# Fitting a helical minibinder to a cyanobacterial HTH regulator

This site posed a problem of mixed chemistry: a binder had to cover exposed aromatic and aliphatic side chains while accommodating an acidic helix and a loop rich in hydrogen-bonding groups. The target was a transcription regulator with a helix-turn-helix (HTH) domain from Cyanophyceae, and the binder was a 64-residue design with three helices. Every structure and outcome here reflects how a prediction model saw the interface, and none was measured in a laboratory.

Target sequence: MQNIARISGKMTLTINPESYGKLLSKYLPKVITNEAENERALSIAETLSNQSDLTPEEEQLLDLLVTLIEDFETKQYTFENNSTPLSRLHFLMEANNLRQSDLLDIFGSKGIASEVFNGKRQISKNHAVRLGARFNVDPALFLV

Starting binder sequence: MKMEELIEKLNIAIEILEAAIKKGSEIQIEKAYRLFKELIKSSSIVERKKFQKRISEILELLNK

This is the structural model for those sequences.
């Protein structure tokens, strides 16, 4: 019954229960409990996402699969934001095409800069202020 | 790049965008967003949907 939305050629976005039931029967989405099940769910999700057009029912199934995969992967991987002042600095350097040698003036010496970049020395509050000014970002980005 | 590392970089991009917006740093917003777009191309469909939603919320902040 393709023409439930009917007039003006506009498709309805409501889910057709029979069409959705056929998709569920075909793909059998379920709570994911291991890597093999997750790989199957990812394969189905990639197949759907690569289609040029998705029916409303297919979009709903894709959203369900994404939710199930995200639930499994969050449990599988540590999910707190594990960024550090140093990793944020590295990101800004990459985004601005900068090398460590471009920031030596911030740290005062090559030795101190080297210790910061290899993780032996924390970024000080004075360093964070200078980095914030250099990148025009909140200095708190570079503090624990 | 491993998926774990990619996810970490995407999370950092969000943090930097928020910090740049707070300072009004249009240059750093543009640069961070450009790098975010490059990173998101390498991600899975799950990560793309997740991070695209988060970036949309951040872009709403720019309109305020």
């Amino acid at each position: 019954m393709q023409n439930i939305a009917r007039i003006s050629g506009k498709m309805t976005l409501t889910i057709n229960p029979e069409s959705y039931g056929k998709l569920l029967s075909k793909y059998l989405p379920k709570v994911i409990t291991n890597e093999a099940e997750n790989e199957r769910a990812l394969s189905i999700a990639e197949t759907l996402s690569n289609q040029s057009d998705l029916t409303p029912e297919e979009e709903q199934l894709l959203d369900l699969l994404v939710t199930l995969i995200e639930d499994f992967e969050t449990k599988q991987y540590t999910f707190e934001n594990n960024s550090t002042p140093l990793s944020r600095l590295h990101f800004l350097m990459e985004a601005n095409n900068l090398r460590q040698s471009d920031l030596l003036d911030i740290f005062g010496s090559k030795g101190i800069a080297s210790e910061v970049f290899n993780g032996k020395r924390q970024i000080s509050k004075n360093h964070a202020v200078r980095l914030g000014a250099r990148f025009n970002v909140d200095p708190a980005l570079f503090l624990v | 790049m491993k998926m774990e590392e990619l996810i970490e970089k995407l999370n950092i991009a969000i943090e930097i965008l928020e910090a740049a917006i707070k300072k009004g740093s249009e240059i750093q917003i543009e640069k961070a967003y450009r790098l975010f777009k490059e990173l998101i191309k390498s991600s899975s469909i799950v990560e793309r949907k997740k991070f695209q939603k988060r970036i949309s919320e951040i872009l709403e902040l720019l309109n305020k």

Each step mutated the working design, meaning the best binder up to that point.

## Helix 1 along the target's C-terminal region

Step 1, Ala20Asp, was predicted to diminish binding sharply and was discarded. The alanine in helix 1 had only grazed the target's Val137, and with aspartate the binder could no longer be placed reliably. A carboxylate probably cost too much to desolvate beside this nonpolar side chain.

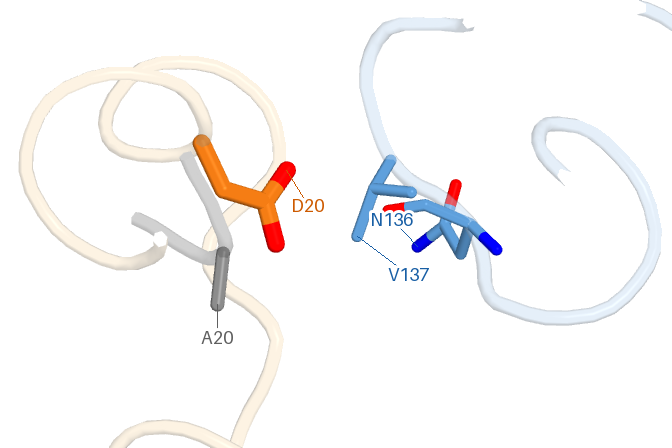
Ala20Asp near the target's Asn136 and Val137, with the old side chain in gray, the new one in orange and target residues in blue. In every panel, a dashed line is a polar contact in that particular model; the discussion ignores those that don't recur across predictions.

Step 2 paired Glu15Asp with Lys22Arg, both in helix 1, and left predicted binding about the same. Asp15 kept the hydrogen bond to the target's Ser83 and the salt bridge to its Arg88, adding a hydrogen bond to its Asn81. Arg22 lay against the target's Asp138 without the salt bridge that lysine had made. Gain and loss may have cancelled, and the pair was not kept.

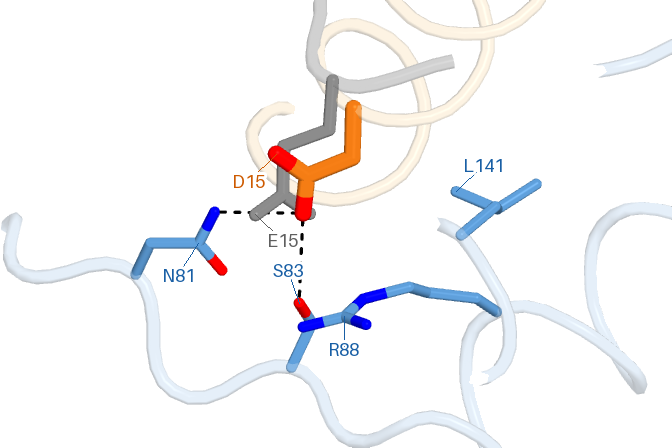
Glu15Asp with the target's Asn81, Ser83, Arg88 and Leu141.

In step 3, Lys9Phe was predicted to diminish binding. The lysine in helix 1 had formed a salt bridge with the target's Glu94, whereas phenylalanine only brushed its Phe91. The binder's Met3 and Ile45 also lost contacts. The ring apparently buried too little surface to repay these losses, so lysine stayed.

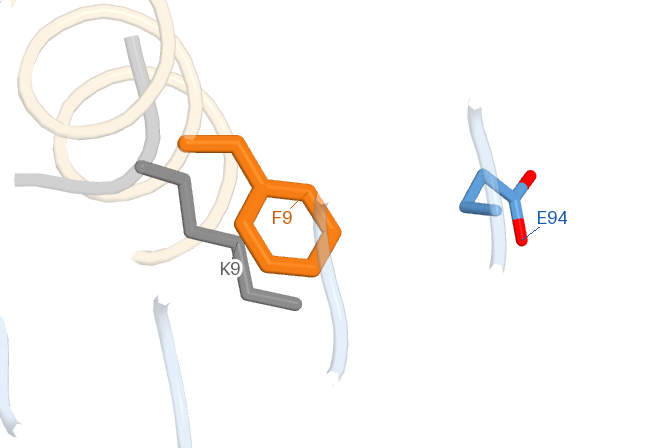
Lys9Phe beside the target's Glu94.

## Helix 3 beside the target's Glu70

Lys50Ile, in step 4, made no appreciable difference to predicted binding and was set aside. The lysine in helix 3 had scarcely reached the target's Glu70, while isoleucine settled against its Val66, Ile69 and Glu70. However, the binder shifted, losing the salt bridge from its Lys9 and a hydrogen bond from its Ser25, which may have offset the added packing.

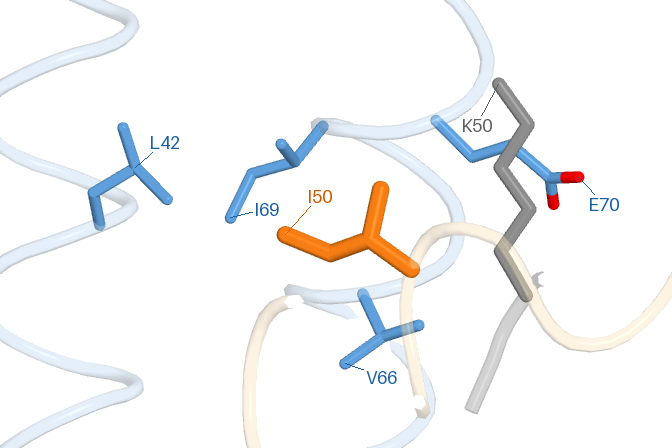
Lys50Ile with the target's Leu42, Val66, Ile69 and Glu70, the old binder superimposed on the new pose.

Step 5 tried Lys50Arg, and predicted binding again held level. Arginine formed a salt bridge with the target's Glu73 and leaned on its Phe79, but the binder's Lys49 lost its pairing with the target's Asp63. This looked like an even exchange of charge interactions, and the starting sequence remained the working design.

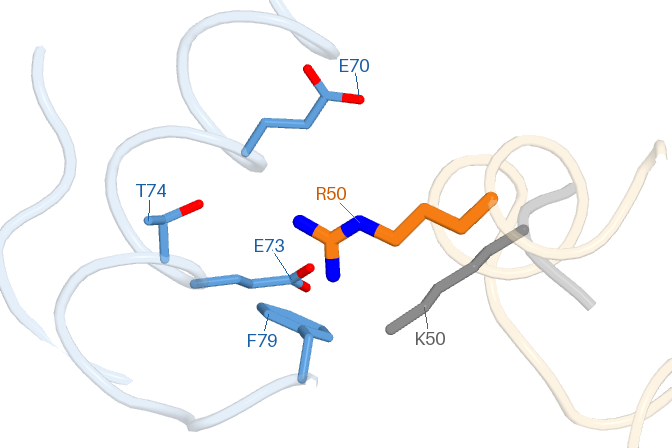
Lys50Arg among the target's Glu70, Glu73, Thr74 and Phe79.

## Around the target's Ser87

In step 6, Ile12Gln was predicted to diminish binding greatly and was rejected. Isoleucine, midway along helix 1, had nestled among the target's Ser83, Ser87, Arg88 and Phe91. Glutamine yielded no dependable model of the complex, perhaps because its longer, flexible side chain could neither match that shape nor find partners for its amide.

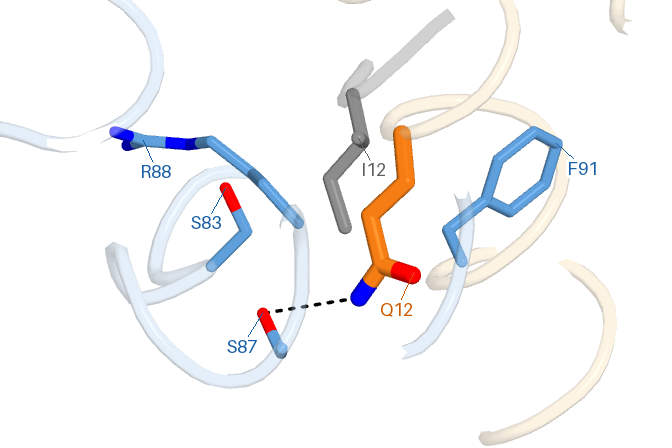
Ile12Gln among the target's Ser83, Ser87, Arg88 and Phe91.

In step 7, Ile12Thr was predicted to boost binding, and it entered the working design. Threonine stayed against the target's Ser87, Arg88 and Phe91 and added a hydrogen bond to that serine. Nearby, the binder's Glu8 and Asn11 engaged the target's Asn82. Polarity alone was therefore unlikely to explain the glutamine result. The position seemed to prefer a compact, beta-branched residue, and threonine supplied that shape along with a hydroxyl.

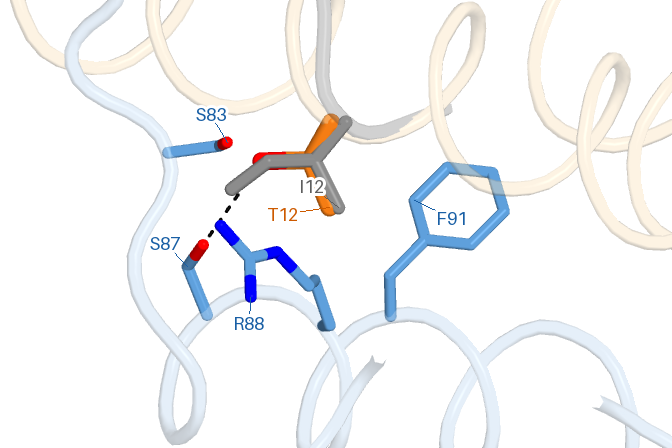
Ile12Thr among the target's Ser83, Ser87, Arg88 and Phe91.

Step 8, Glu8Asn, left predicted binding essentially unchanged and was not retained. The glutamate in helix 1 had rested against the target's Asn82 and Ser87, while the shorter asparagine only skimmed its Glu80 and Asn82. The binder's Asn11 also lost its new hydrogen bond, suggesting that these peripheral contacts contributed little.

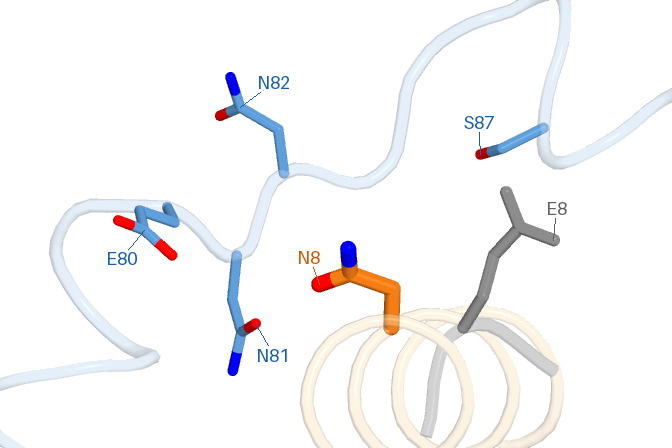
Glu8Asn near the target's Glu80, Asn81, Asn82 and Ser87.

## The target's loops and their borders

Gln28Ser, in step 9, was predicted to diminish binding severely. From helix 2, glutamine had hydrogen-bonded to the target's Asn96 while lying against its Phe135. Serine made a hydrogen bond to the backbone of that phenylalanine instead, but was presumably too short to span both partners. Glutamine was retained.

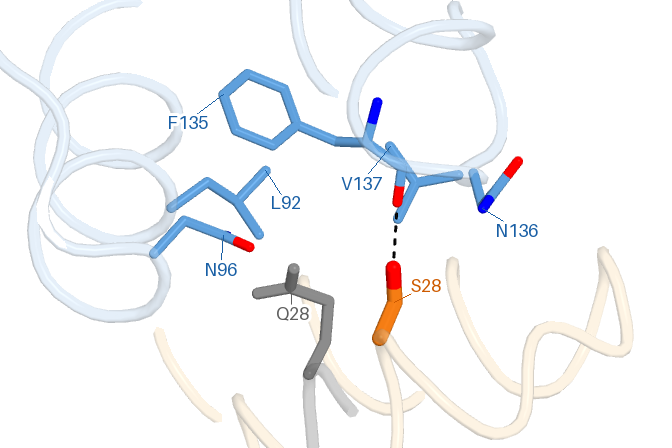
Gln28Ser with the target's Leu92, Asn96, Phe135, Asn136 and Val137.

Step 10 introduced Arg54Val, which was predicted to diminish binding and was dropped. The arginine in helix 3 had no consistent partner, and valine gained contact with the target's Phe79. Yet the binder's Glu15 lost its hydrogen bond to the target's Ser83 and its salt bridge to the target's Arg88. The local gain seemed to come with a shift that disturbed helix 1.

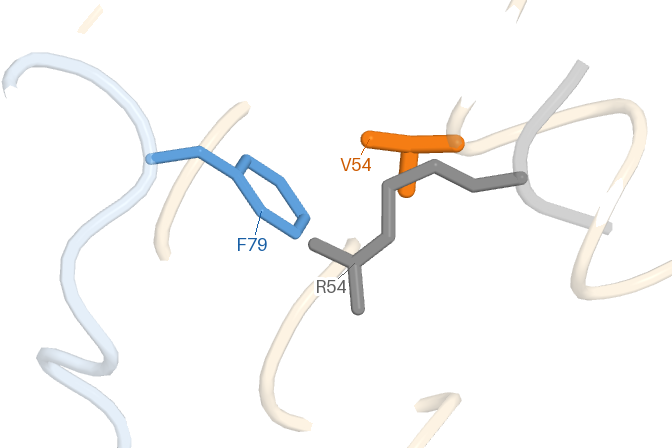
Arg54Val beside the target's Phe79, the old binder superimposed on the new pose.

Together, Glu4Gln and Glu15Asp in step 11 were predicted to boost binding, and both helix 1 mutations were carried forward. Glu4 had hardly touched the target's Asn82, whereas Gln4 lay against its Tyr77 and hydrogen-bonded to its Thr78 backbone. Unlike a carboxylate, an amide can donate such bonds as well as accept them. Asp15 bonded to the target's Asn81 and Ser83 but gave up the salt bridge to its Arg88. A closer fit along this loop was a plausible explanation, though neither mutation was tested alone.

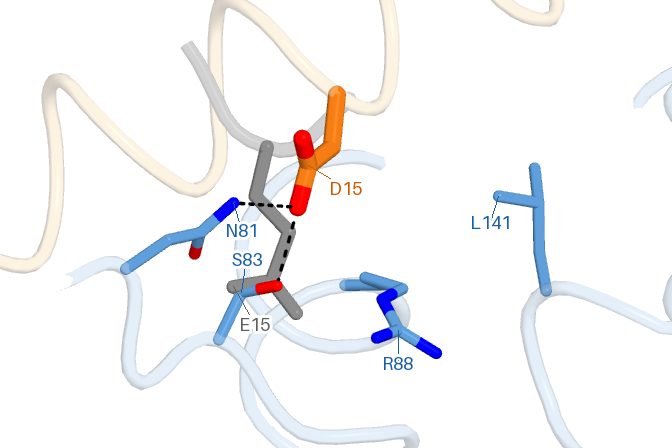
Glu15Asp with the target's Asn81, Ser83, Arg88 and Leu141.

With Lys50Tyr in step 12, predicted binding hardly moved, and lysine stayed. Tyrosine preserved the contact that lysine by then made with the target's Phe79 but lost a salt bridge to its Glu70. Meanwhile, the binder's Asp15 paired with the target's Arg88. Position 50 thus appeared to tolerate aliphatic, basic and aromatic residues alike.

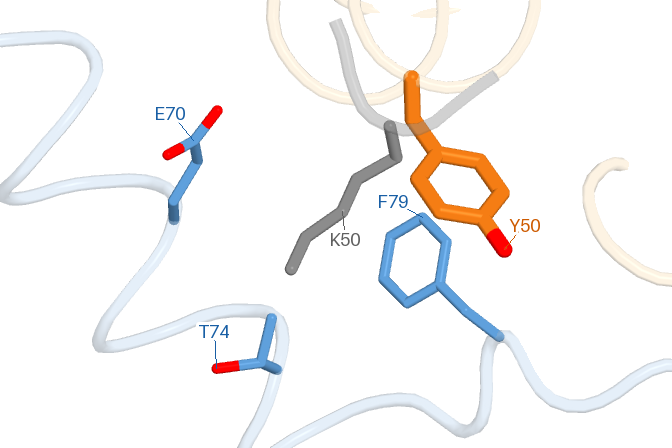
Lys50Tyr near the target's Glu70, Thr74 and Phe79.

Step 13 combined Lys23Asn and Ser43Asp, a pair predicted to diminish binding substantially, and neither was kept. At the end of helix 1, lysine had covered the target's Asn136 and Val137, while asparagine reached only the valine. Binder loop position 43 had no lasting contact before or after, although the binder's Ile45 and Lys50 lost interactions. Shorter reach or added negative charge near the acidic helix could have been responsible, but the effects could not be separated.

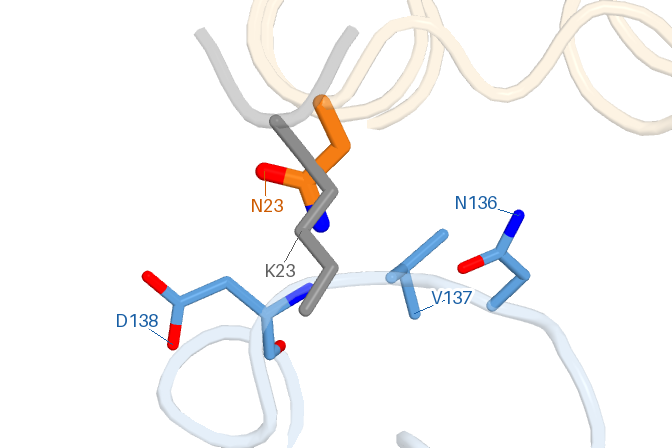
Lys23Asn beside the target's Asn136, Val137 and Asp138.

## The acidic helix and the central interface

Step 14, Glu47Gln, was predicted to boost binding and was adopted. The glutamate at the start of helix 3 had sat near the target's Glu73, bringing negative charges together. Glutamine rested against the target's Phe79, and the binder's Ser44 gained a hydrogen bond to the target's Glu73. Removing the charge while preserving size probably relieved repulsion.

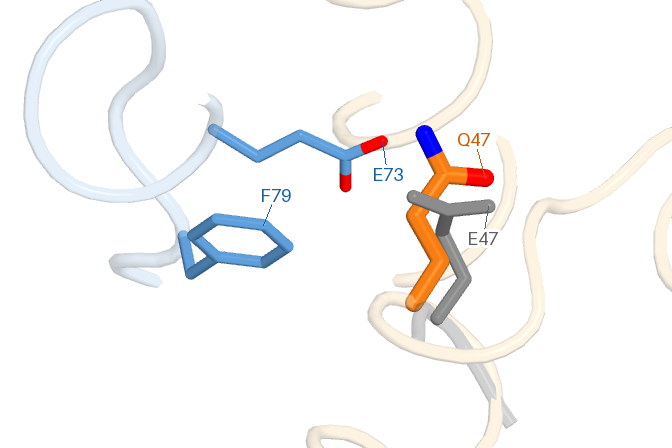
Glu47Gln with the target's Glu73 and Phe79.

Asn11Gln and Arg54Lys, combined in step 15, were predicted to diminish binding and were discarded. Like asparagine, Gln11 hydrogen-bonded to the backbone of the target's Phe79 and Glu80 and touched its Asn81. Lys54 lost only arginine's glancing contact with that same asparagine. The contacts did not explain this result.

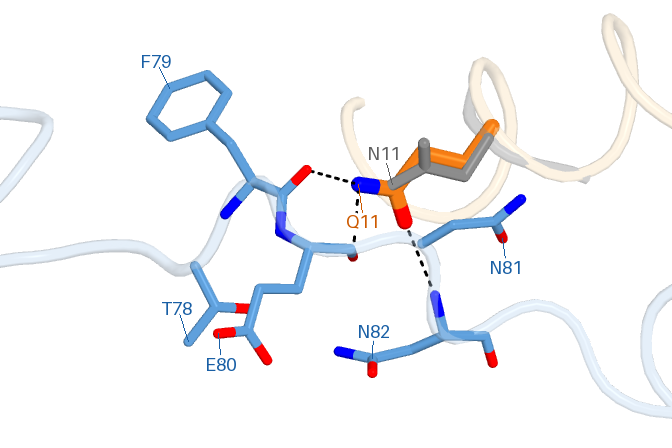
Asn11Gln along the target's Thr78, Phe79, Glu80, Asn81 and Asn82.

Step 16 brought in Ala13Gly and Lys49Pro, which were predicted to boost binding and joined the working design. Glycine in helix 1 retained little of alanine's contact with the target's Phe91, and proline near the start of helix 3 gave up a salt bridge to its Glu70. Elsewhere, the binder's Gln4, Thr12 and Ile45 gained contacts with the target's Thr78, Ser83 and Ala45, respectively, while other contacts disappeared. Both mutations alter backbone preferences and may have reseated the binder, but neither could be credited individually.

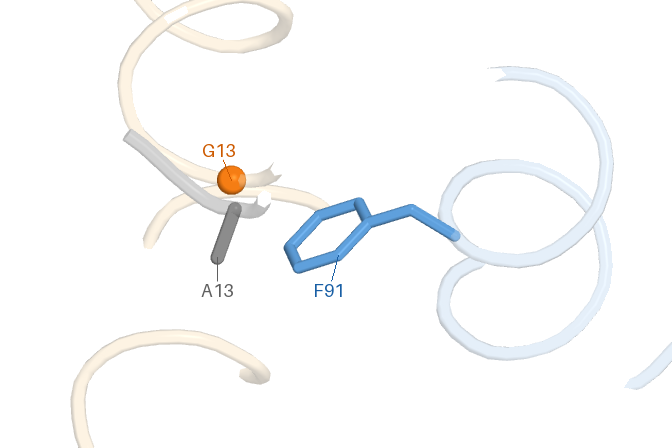
Ala13Gly beside the target's Phe91.

In step 17, Val46Arg was predicted to diminish binding sharply, so valine stayed. From the loop before helix 3, valine had fitted against the target's Ile69 and Glu70, but arginine found no stable partner. The binder's Ser44 and Ile45 lost contacts as its Arg48 gained others, including a salt bridge to the target's Glu39. A long, charged residue apparently unseated the loop, despite the acidic surroundings.

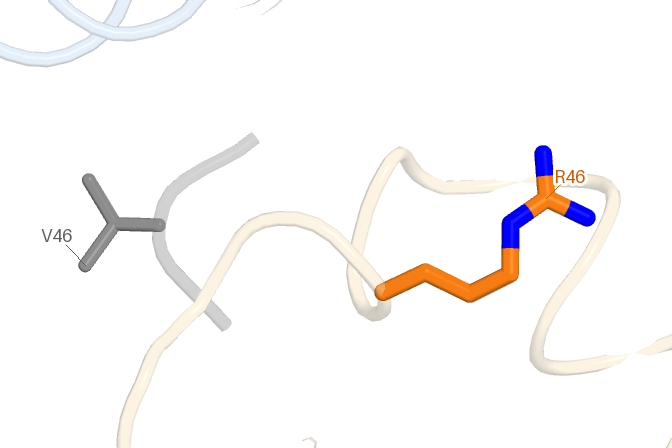
Val46Arg with the old binder superimposed on the new pose and no target residue near enough to draw.

## The whole interface

The best design emerged from step 16 and carried Glu4Gln, Ile12Thr, Ala13Gly, Glu15Asp, Glu47Gln and Lys49Pro. Together, these mutations were predicted to boost binding greatly over the start, and the interface was modelled with confidence.

Final binder sequence: MKMQELIEKLNTGIDILEAAIKKGSEIQIEKAYRLFKELIKSSSIVQRPKFQKRISEILELLNK

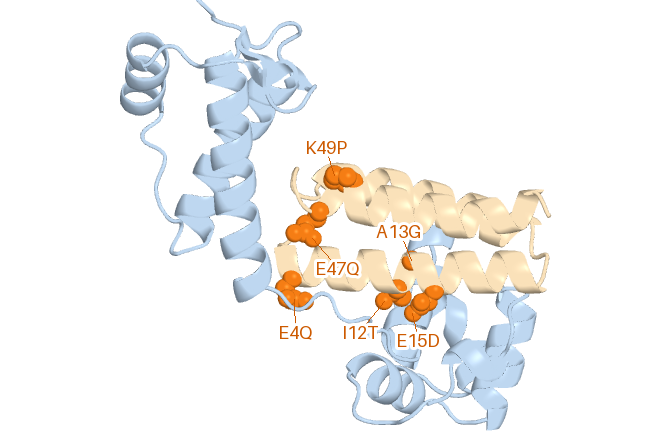
The final complex, with the target in pale blue, the binder in pale orange and side chains that differ from the start as orange spheres.

The predictions favored a binder that covered the target's Phe91 with Thr12, Ile16 and Leu35, although the latter two were never varied. Binder position 12 did best with a small, branched side chain able to hydrogen-bond. Around this core, the models preferred a small nonpolar residue at 20, glutamine's reach at 28, a lysine at 9 facing the target's Glu94, and a compact hydrophobic residue at 46. They also favored the binder's Gln4 and Asp15 as a pair along the polar loop, and a neutral amide at 47 beside the acidic helix. Gly13 and Pro49 were supported only in combination, while positions 8 and 50 tolerated the replacements tried.

The predictions argued against an acid at binder position 20 or 47, a long polar residue at 12, a short one at 28, phenylalanine at 9 and arginine at 46. They also cautioned against judging a mutation by its own new contacts, since these often came with losses elsewhere in the interface.